# Nanobody design against a bacterial repeat domain-containing protein

Target, a bacterial repeat domain-containing protein: MVLAALLVIVASAACDNGPMEAGERGHDESGEESNASLTKTDVFDQTRGGARLILRWNETEQAFVGTAENVTSGVIRRVRVEVHLSNGTELGPTTPTDLASGESMPVRLDARGQVFDRWSAHAEVG

Starting nanobody, numbered sequentially along the chain: QVQLVESGGGLVQAGGSLRLSCAASGFTISVWRMEWYRQAPGKEREGVARSSGNGHGTRYADSVKGRFTISRDNAKNTVYLQMNSLKPEDTAVYYCNVGALGYGGSAFNYWGQGTQVTVSA

The two are predicted to dock like this:
Amino acid sequence: MVLAALLVIVASAACDNGPMEAGERGHDESGEESNASLTKTDVFDQTRGGARLILRWNETEQAFVGTAENVTSGVIRRVRVEVHLSNGTELGPTTPTDLASGESMPVRLDARGQVFDRWSAHAEVG
Amino acid sequence: QVQLVESGGGLVQAGGSLRLSCAASGFTISVWRMEWYRQAPGKEREGVARSSGNGHGTRYADSVKGRFTISRDNAKNTVYLQMNSLKPEDTAVYYCNVGALGYGGSAFNYWGQGTQVTVSA
Repeated sequence: MVLAALLVIVASAACDNGPMEAGERGHDESGEESNASLTKTDVFDQTRGGARLILRWNETEQAFVGTAENVTSGVIRRVRVEVHLSNGTELGPTTPTDLASGESMPVRLDARGQVFDRWSAHAEVG
Repeated sequence: QVQLVESGGGLVQAGGSLRLSCAASGFTISVWRMEWYRQAPGKEREGVARSSGNGHGTRYADSVKGRFTISRDNAKNTVYLQMNSLKPEDTAVYYCNVGALGYGGSAFNYWGQGTQVTVSA
């Protein structure tokens, strides 16, 4: 019930946010997950770079909904989320943000208008 | 169902103080990033203050640093915004929100009615 009402605001997060030009990470050598292997009833639950992403498809909302949690004792910089759909579309990344130790944030990626049957996701950091 | 209910606004003279409350229900605020936003007539909504989950710090807009303090009481599931040394330019509707990672759509947001703060010269 609670989760169904939780939508992601796209708007301003701009409380005293210094501009960060990313030292973007290069593509990892085995980083191509070429298939969207999860079905619309599966739950994604993986930790990458200390950020635990739990994400699922919400049919009513036509969106991927979940949480990102920093499971480390330090700050994780520039956390962002992407979803890959079986139709070839990539959703995201979400706007990069830092997560304090133990902090969680809701995650929402709108997929309105997308036709797909499988998906995958990952969190990026740094 | 998640609800955020803002209260504590009102009319105050410049230099005065107000304390806003944001009572949360449908979730427990302790690990979540909680934020205050404001919107003056004819202006874009702007972030005012942020409290990181698990007590890991606060951030403020430059225009309110030193005057406003965000805090929370996890036992009451409530976030506060103490506003001191108020100026006419602080006049706005104030909203509280849960910080989120988002992409696309008309993003959902926990705007209630907000609470009006009016600061007279």

All structures and binding effects described here are computed, not measured.

## G102S and S106G

The first candidate carries two mutations in the binder's CDR3. G102 grazes target T94, T95 and R108, while S106 grazes target D110.

The predicted effect is positive, and this becomes the parent sequence. The pose shifts, S102 keeps the same faint contacts, and the G106 backbone hydrogen-bonds to target R108. Glycine's flexibility may permit that bond, though either mutation could explain the gain.

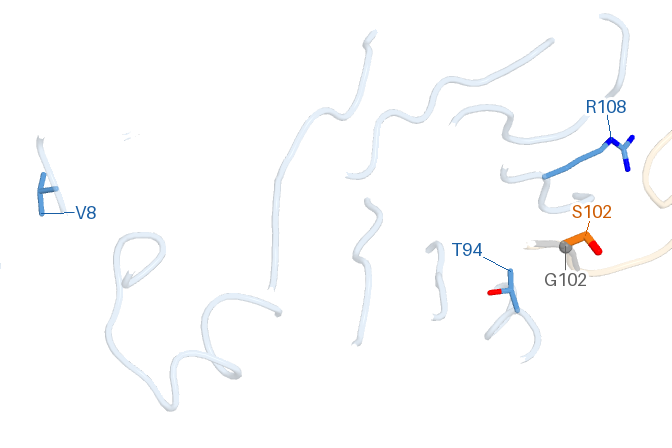
G102S near target T94 and R108, with the old side chain gray, the new one orange and target residues blue. In every panel, a dashed line is a polar contact in that particular model; some don't hold up in repeat predictions, and the text doesn't count them.

## S102G and F108Y

S102G restores glycine beside target T94, T95 and R108. F108Y adds a hydroxyl to a CDR3 ring that rests on target P106 and R108.

The candidate scores below the parent sequence and is dropped. The pose moves, but both positions keep their partners, so the contacts offer no explanation.

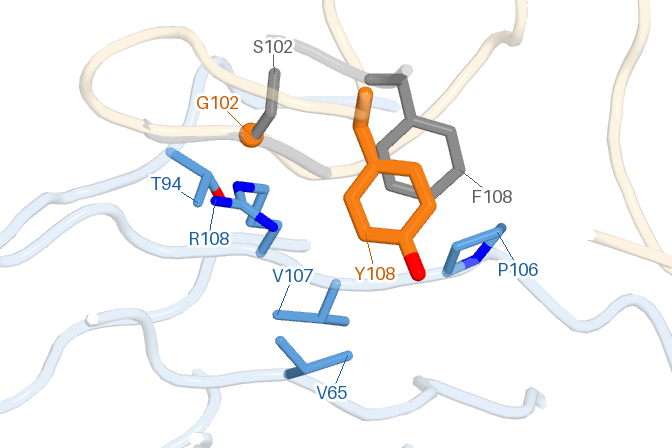
F108Y and S102G with target T94, P106 and R108.

## L101S and S102W

In CDR3, L101 packs against target T94, T97, M105 and V107 and pairs its backbone with target P106 and R108. It becomes serine, and its lightly engaged neighbor S102 becomes tryptophan.

The calculation strongly disfavors the pair and finds no reliable binding arrangement. Losing leucine's nonpolar packing is a plausible cause, although the bulky tryptophan may also interfere.

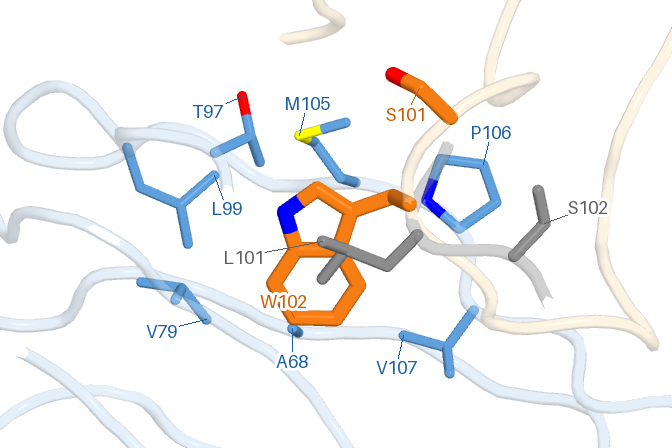
L101S and S102W laid onto the parent's pose, near target T97, M105 and V107.

## G99V and S102Y

Both mutations enlarge CDR3 residues with little contact: G99 brushes target M105 and P106, and S102 brushes target T94, T95 and R108.

Together they are predicted to weaken binding. Y102 packs on target R108 and hydrogen-bonds to target D110, while V99 only grazes M105. In the shifted pose, however, binder W32 loses packing on target S104 and M105, and binder R33 on target E103. These CDR1 losses may outweigh the new contacts.

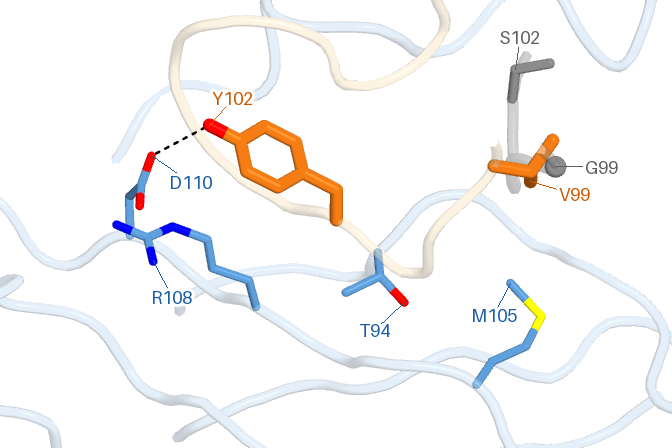
S102Y and G99V near target M105, R108 and D110, with the parent laid onto the new pose.

## S52W

S52, in CDR2, sits at the edge of contact with target A100 and E103.

With tryptophan here, the candidate scores below the parent sequence. The large ring adds no firm contact. As the pose shifts, binder N54 gains packing on target G102, but binder W32 leaves target S104 and binder R33 loses its hydrogen bond to target T97. The cost again seems to fall on CDR1.

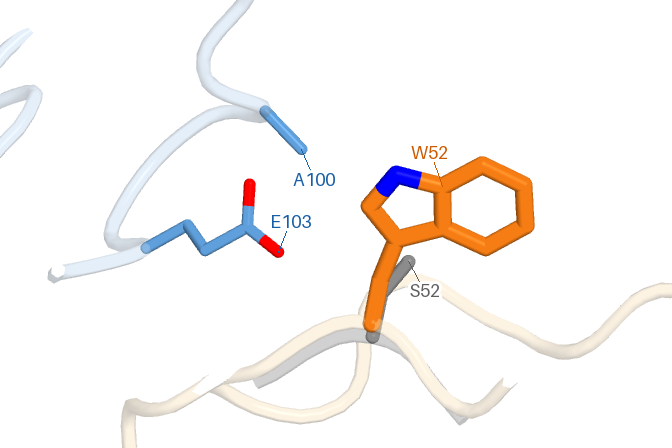
S52W beside target A100 and E103, with the parent laid onto the new pose.

## N54Y and L101I

N54Y places a ring where CDR2 lightly meets target G102. L101I rearranges the side chain that packs among target T94, T97, M105 and V107.

The predicted effect is strongly negative, with no dependable pose. Isoleucine branches closer to the backbone than leucine and may fit poorly, but tyrosine could equally be responsible.

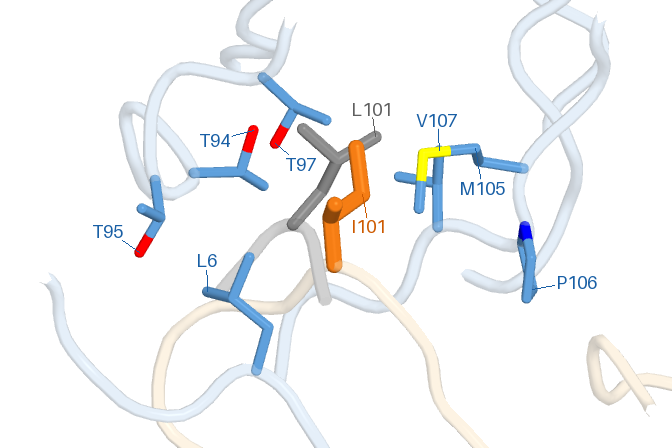
L101I among target T94, T97, M105 and V107.

## L101M

This time L101 changes alone, putting a longer, unbranched side chain against the same four target residues.

The calculation disfavors methionine. It retains the backbone bonds and most of the packing, and reaches target V79 and R80, but gives up T94, which binder Y103 now touches. Leucine's compact shape probably suits the site better than extra reach does.

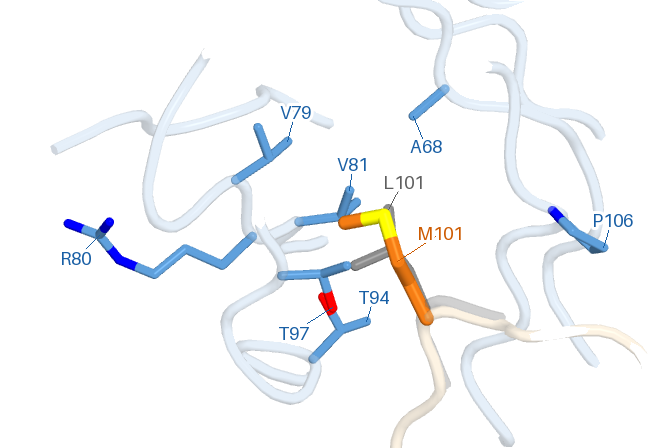
L101M with target V79, R80, T94 and T97.

## Y103K and G106N

Y103, in CDR3, lies against target L91, G92 and L109 and pairs its backbone with target R108 and D110. Binder G106 makes a backbone hydrogen bond to target R108.

This candidate scores far below the parent sequence, and its placement is uncertain. Lysine replaces a broad ring with a charged chain on a largely nonpolar patch, while asparagine restricts the loop. Either could disrupt the fit.

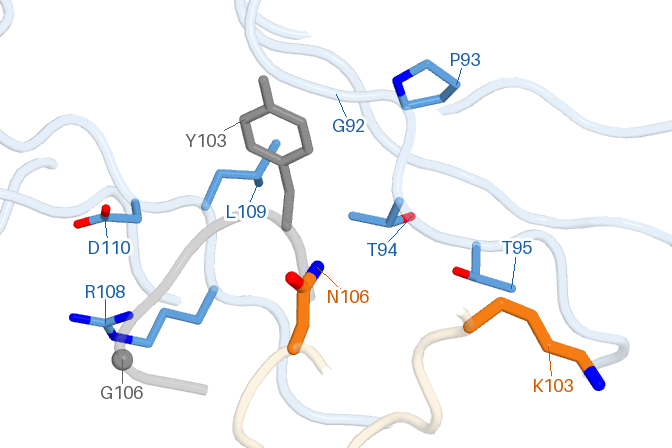
Y103K and G106N laid onto the parent's pose, near target G92, R108, L109 and D110.

## V31I and Y103F

V31, in CDR1, skims target E103 and S104. Y103F removes only the hydroxyl from the ring on target L91, G92 and L109.

The predicted effect is negative. F103 preserves tyrosine's packing and backbone bonds, and I31 skims only S104. The pose shifts, with binder V2 meeting target L7 and binder R33 losing its packing on target E103. That loss may matter, but cannot be assigned to either mutation.

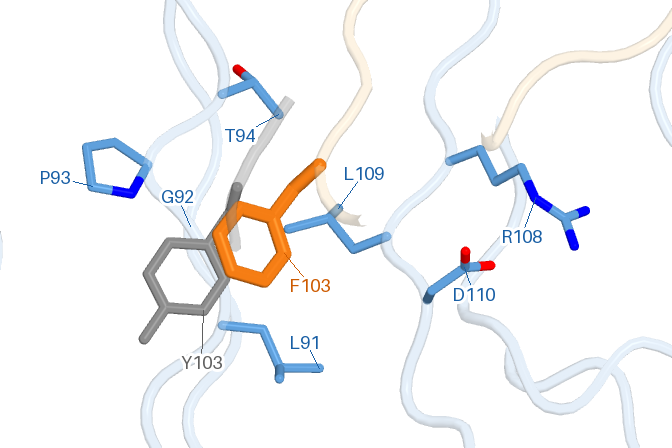
Y103F against target L91, G92 and L109.

## G53R and G105F

Two binder glycines receive large side chains. G53, in CDR2, just reaches target E103, and the backbone of G105, in CDR3, hydrogen-bonds to target R108.

The pair is predicted to weaken binding greatly, and no convincing pose emerges. Although arginine could in principle pair with E103, one or both sites may need glycine's small size or backbone freedom.

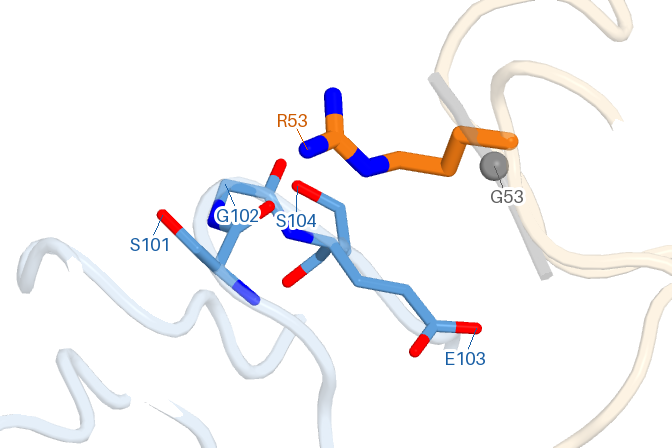
G53R laid onto the parent's pose, beside target G102, E103 and S104.

## L101A and S102N

L101A trims the side chain lying on target T94, T97, M105 and V107 to a methyl group. S102N alters its loosely contacting neighbor.

The calculation heavily disfavors the candidate and cannot place it reliably. As with serine, a short residue at binder position 101 probably leaves the patch unfilled, though here too position 102 changes alongside it.

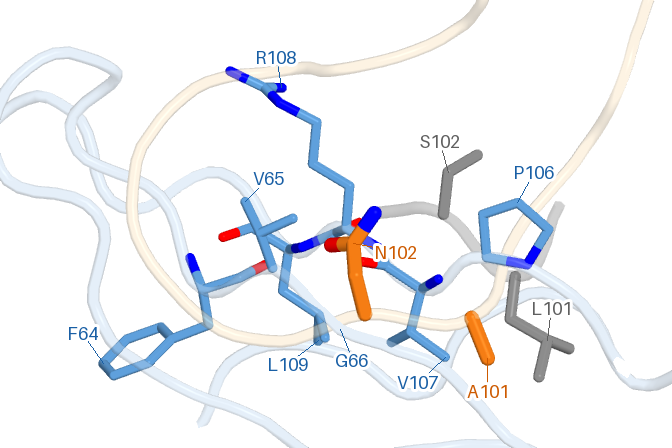
L101A and S102N laid onto the parent's pose, near target P106, V107 and R108.

## G99P and F108Y

G99P stiffens CDR3 where it brushes target M105 and P106. F108Y returns, altering the ring on target P106 and R108.

The candidate scores above the parent sequence and replaces it. P99 packs on target M105, while Y108 retains only R108. Proline may both add nonpolar contact and hold the loop in a useful shape. F108Y has now appeared in a loss and a gain, so its own effect is unresolved.

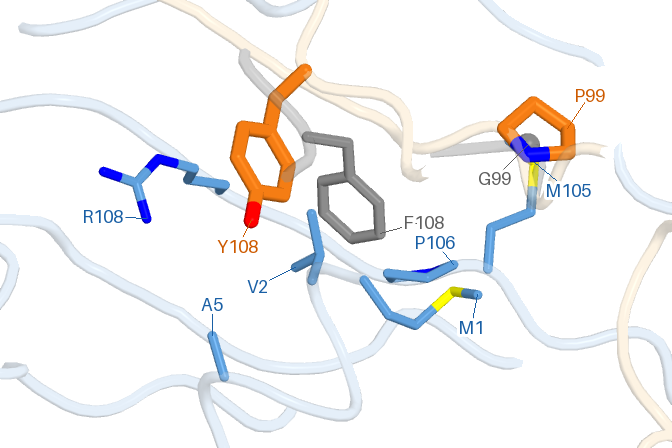
F108Y and G99P with target M105, P106 and R108.

## Y110I

Y110, at the end of CDR3, has no consistent contact with the target.

Isoleucine here has a large negative predicted effect. It makes no consistent contact either, yet the pose changes. The tyrosine may support the loop's conformation, something the target contacts cannot show.

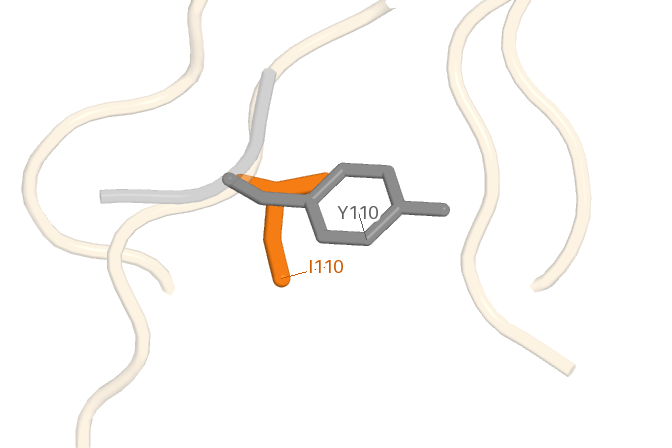
Y110I, with the parent laid onto the new pose and no target residue close enough to draw.

## F27M and V98L

F27, in CDR1, makes no lasting target contact, while V98, in CDR3, packs on target P106.

The calculation disfavors these mutations. M27 stays off the target and L98 still meets P106, leaving the decline unexplained by contacts.

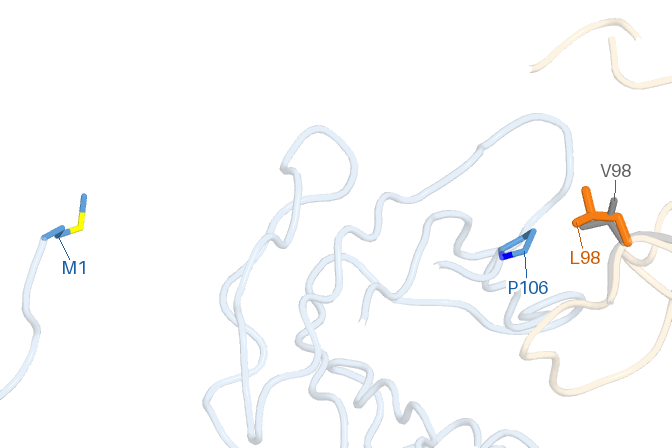
V98L beside target M1 and P106.

## S52F and Y108S

S52F adds a ring where CDR2 grazes target E103. Y108S removes the CDR3 ring that packs on target R108.

The combination is predicted to strengthen binding and becomes the parent sequence. F52 still only grazes E103, and S108 has no steady partner. In the new pose, binder N54 moves its hydrogen bond from the backbone of target G102 to that of S101 and packs on G102, while binder W32 loses target T67 and M105. The benefit may come from this repositioning, with neither mutation isolated.

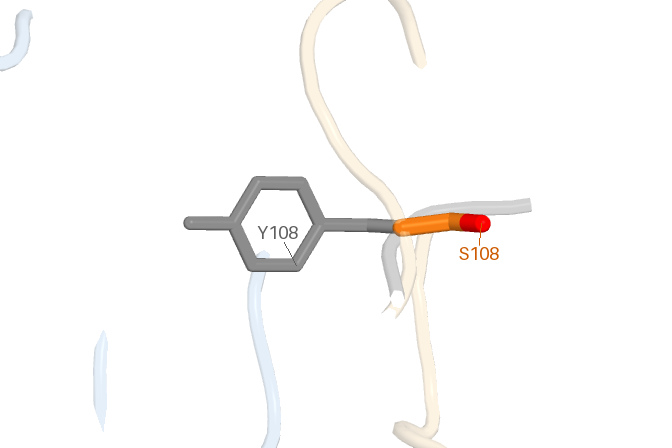
Y108S, with the parent laid onto the new pose and no target residue close enough to draw.

## A100V

A100, just before L101 in CDR3, packs on target P106.

Valine is favored by the calculation and carried forward. The pose adjusts, and V100 covers both P106 and V107 on the target. Its two extra methyl groups likely make fuller use of this nonpolar stretch of strand.

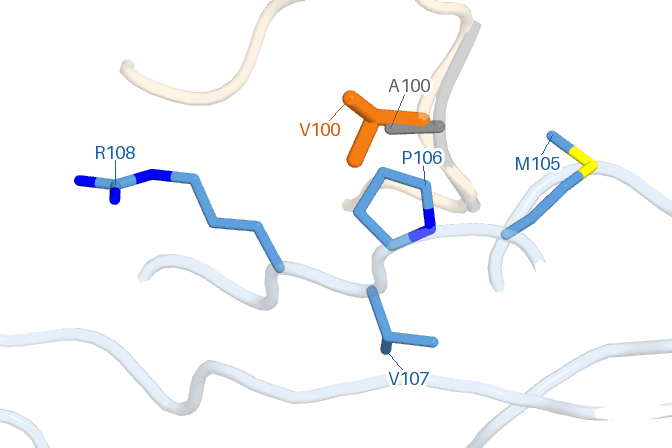
A100V against target P106 and V107.

## L101H and G106D

L101H brings a polar ring to target T94, T97, M105 and V107. G106D adds a charge where the binder backbone now hydrogen-bonds to target D110.

The candidate scores far below the parent sequence and is set aside. H101 keeps leucine's contacts and adds target V79. D106 loses the backbone bond, although binder G105 gains one to D110, and it only grazes target R108, D110 and R112. Burying a polar ring or bringing two aspartates together could each be costly.

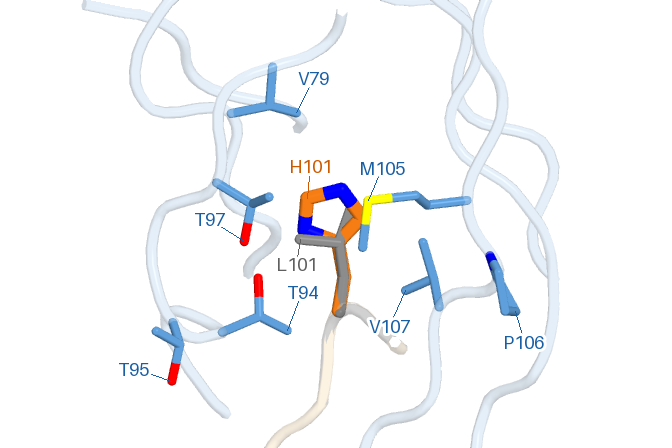
L101H among target V79, T94, T97, M105 and V107.

## The resulting design

The best design is the A100V candidate, which scores far above the start and has a confidently predicted interface. Its net mutations are S52F, G99P, A100V, G102S, S106G and F108S.

Final sequence: QVQLVESGGGLVQAGGSLRLSCAASGFTISVWRMEWYRQAPGKEREGVARSFGNGHGTRYADSVKGRFTISRDNAKNTVYLQMNSLKPEDTAVYYCNVPVLSYGGGASNYWGQGTQVTVSA

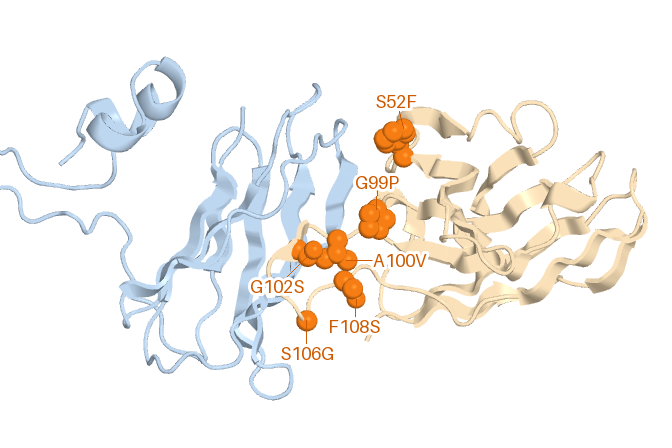
The final complex, with the target pale blue, the binder pale orange and the changed side chains as orange spheres.

## What the target wants

The predictions favor a CDR3 that pairs its backbone with target P106, R108 and D110. Leucine is preferred at binder position 101, against target T94, T97, M105 and V107. Every candidate replacing it scores lower, although only methionine is tested alone. Binder Y103 supplies an aromatic face for target L91, G92 and L109, while compact nonpolar V98, P99 and V100 cover target M105 to V107.

In the other loops, the modelled interface relies on binder V31 and W32 along target S104, a salt bridge from positively charged R33 to target E103, and polar N54 and H56 bonding to the backbone of target S101.

The calculations argue against small or polar residues at binder position 101, lysine at 103, and replacing glycines 53, 105 and 106, though all of this rests on paired mutations. They also favor keeping binder Y110, which packs on target P106 in the final model. Extra bulk deserves caution, since new contacts can come with a shifted pose and losses elsewhere.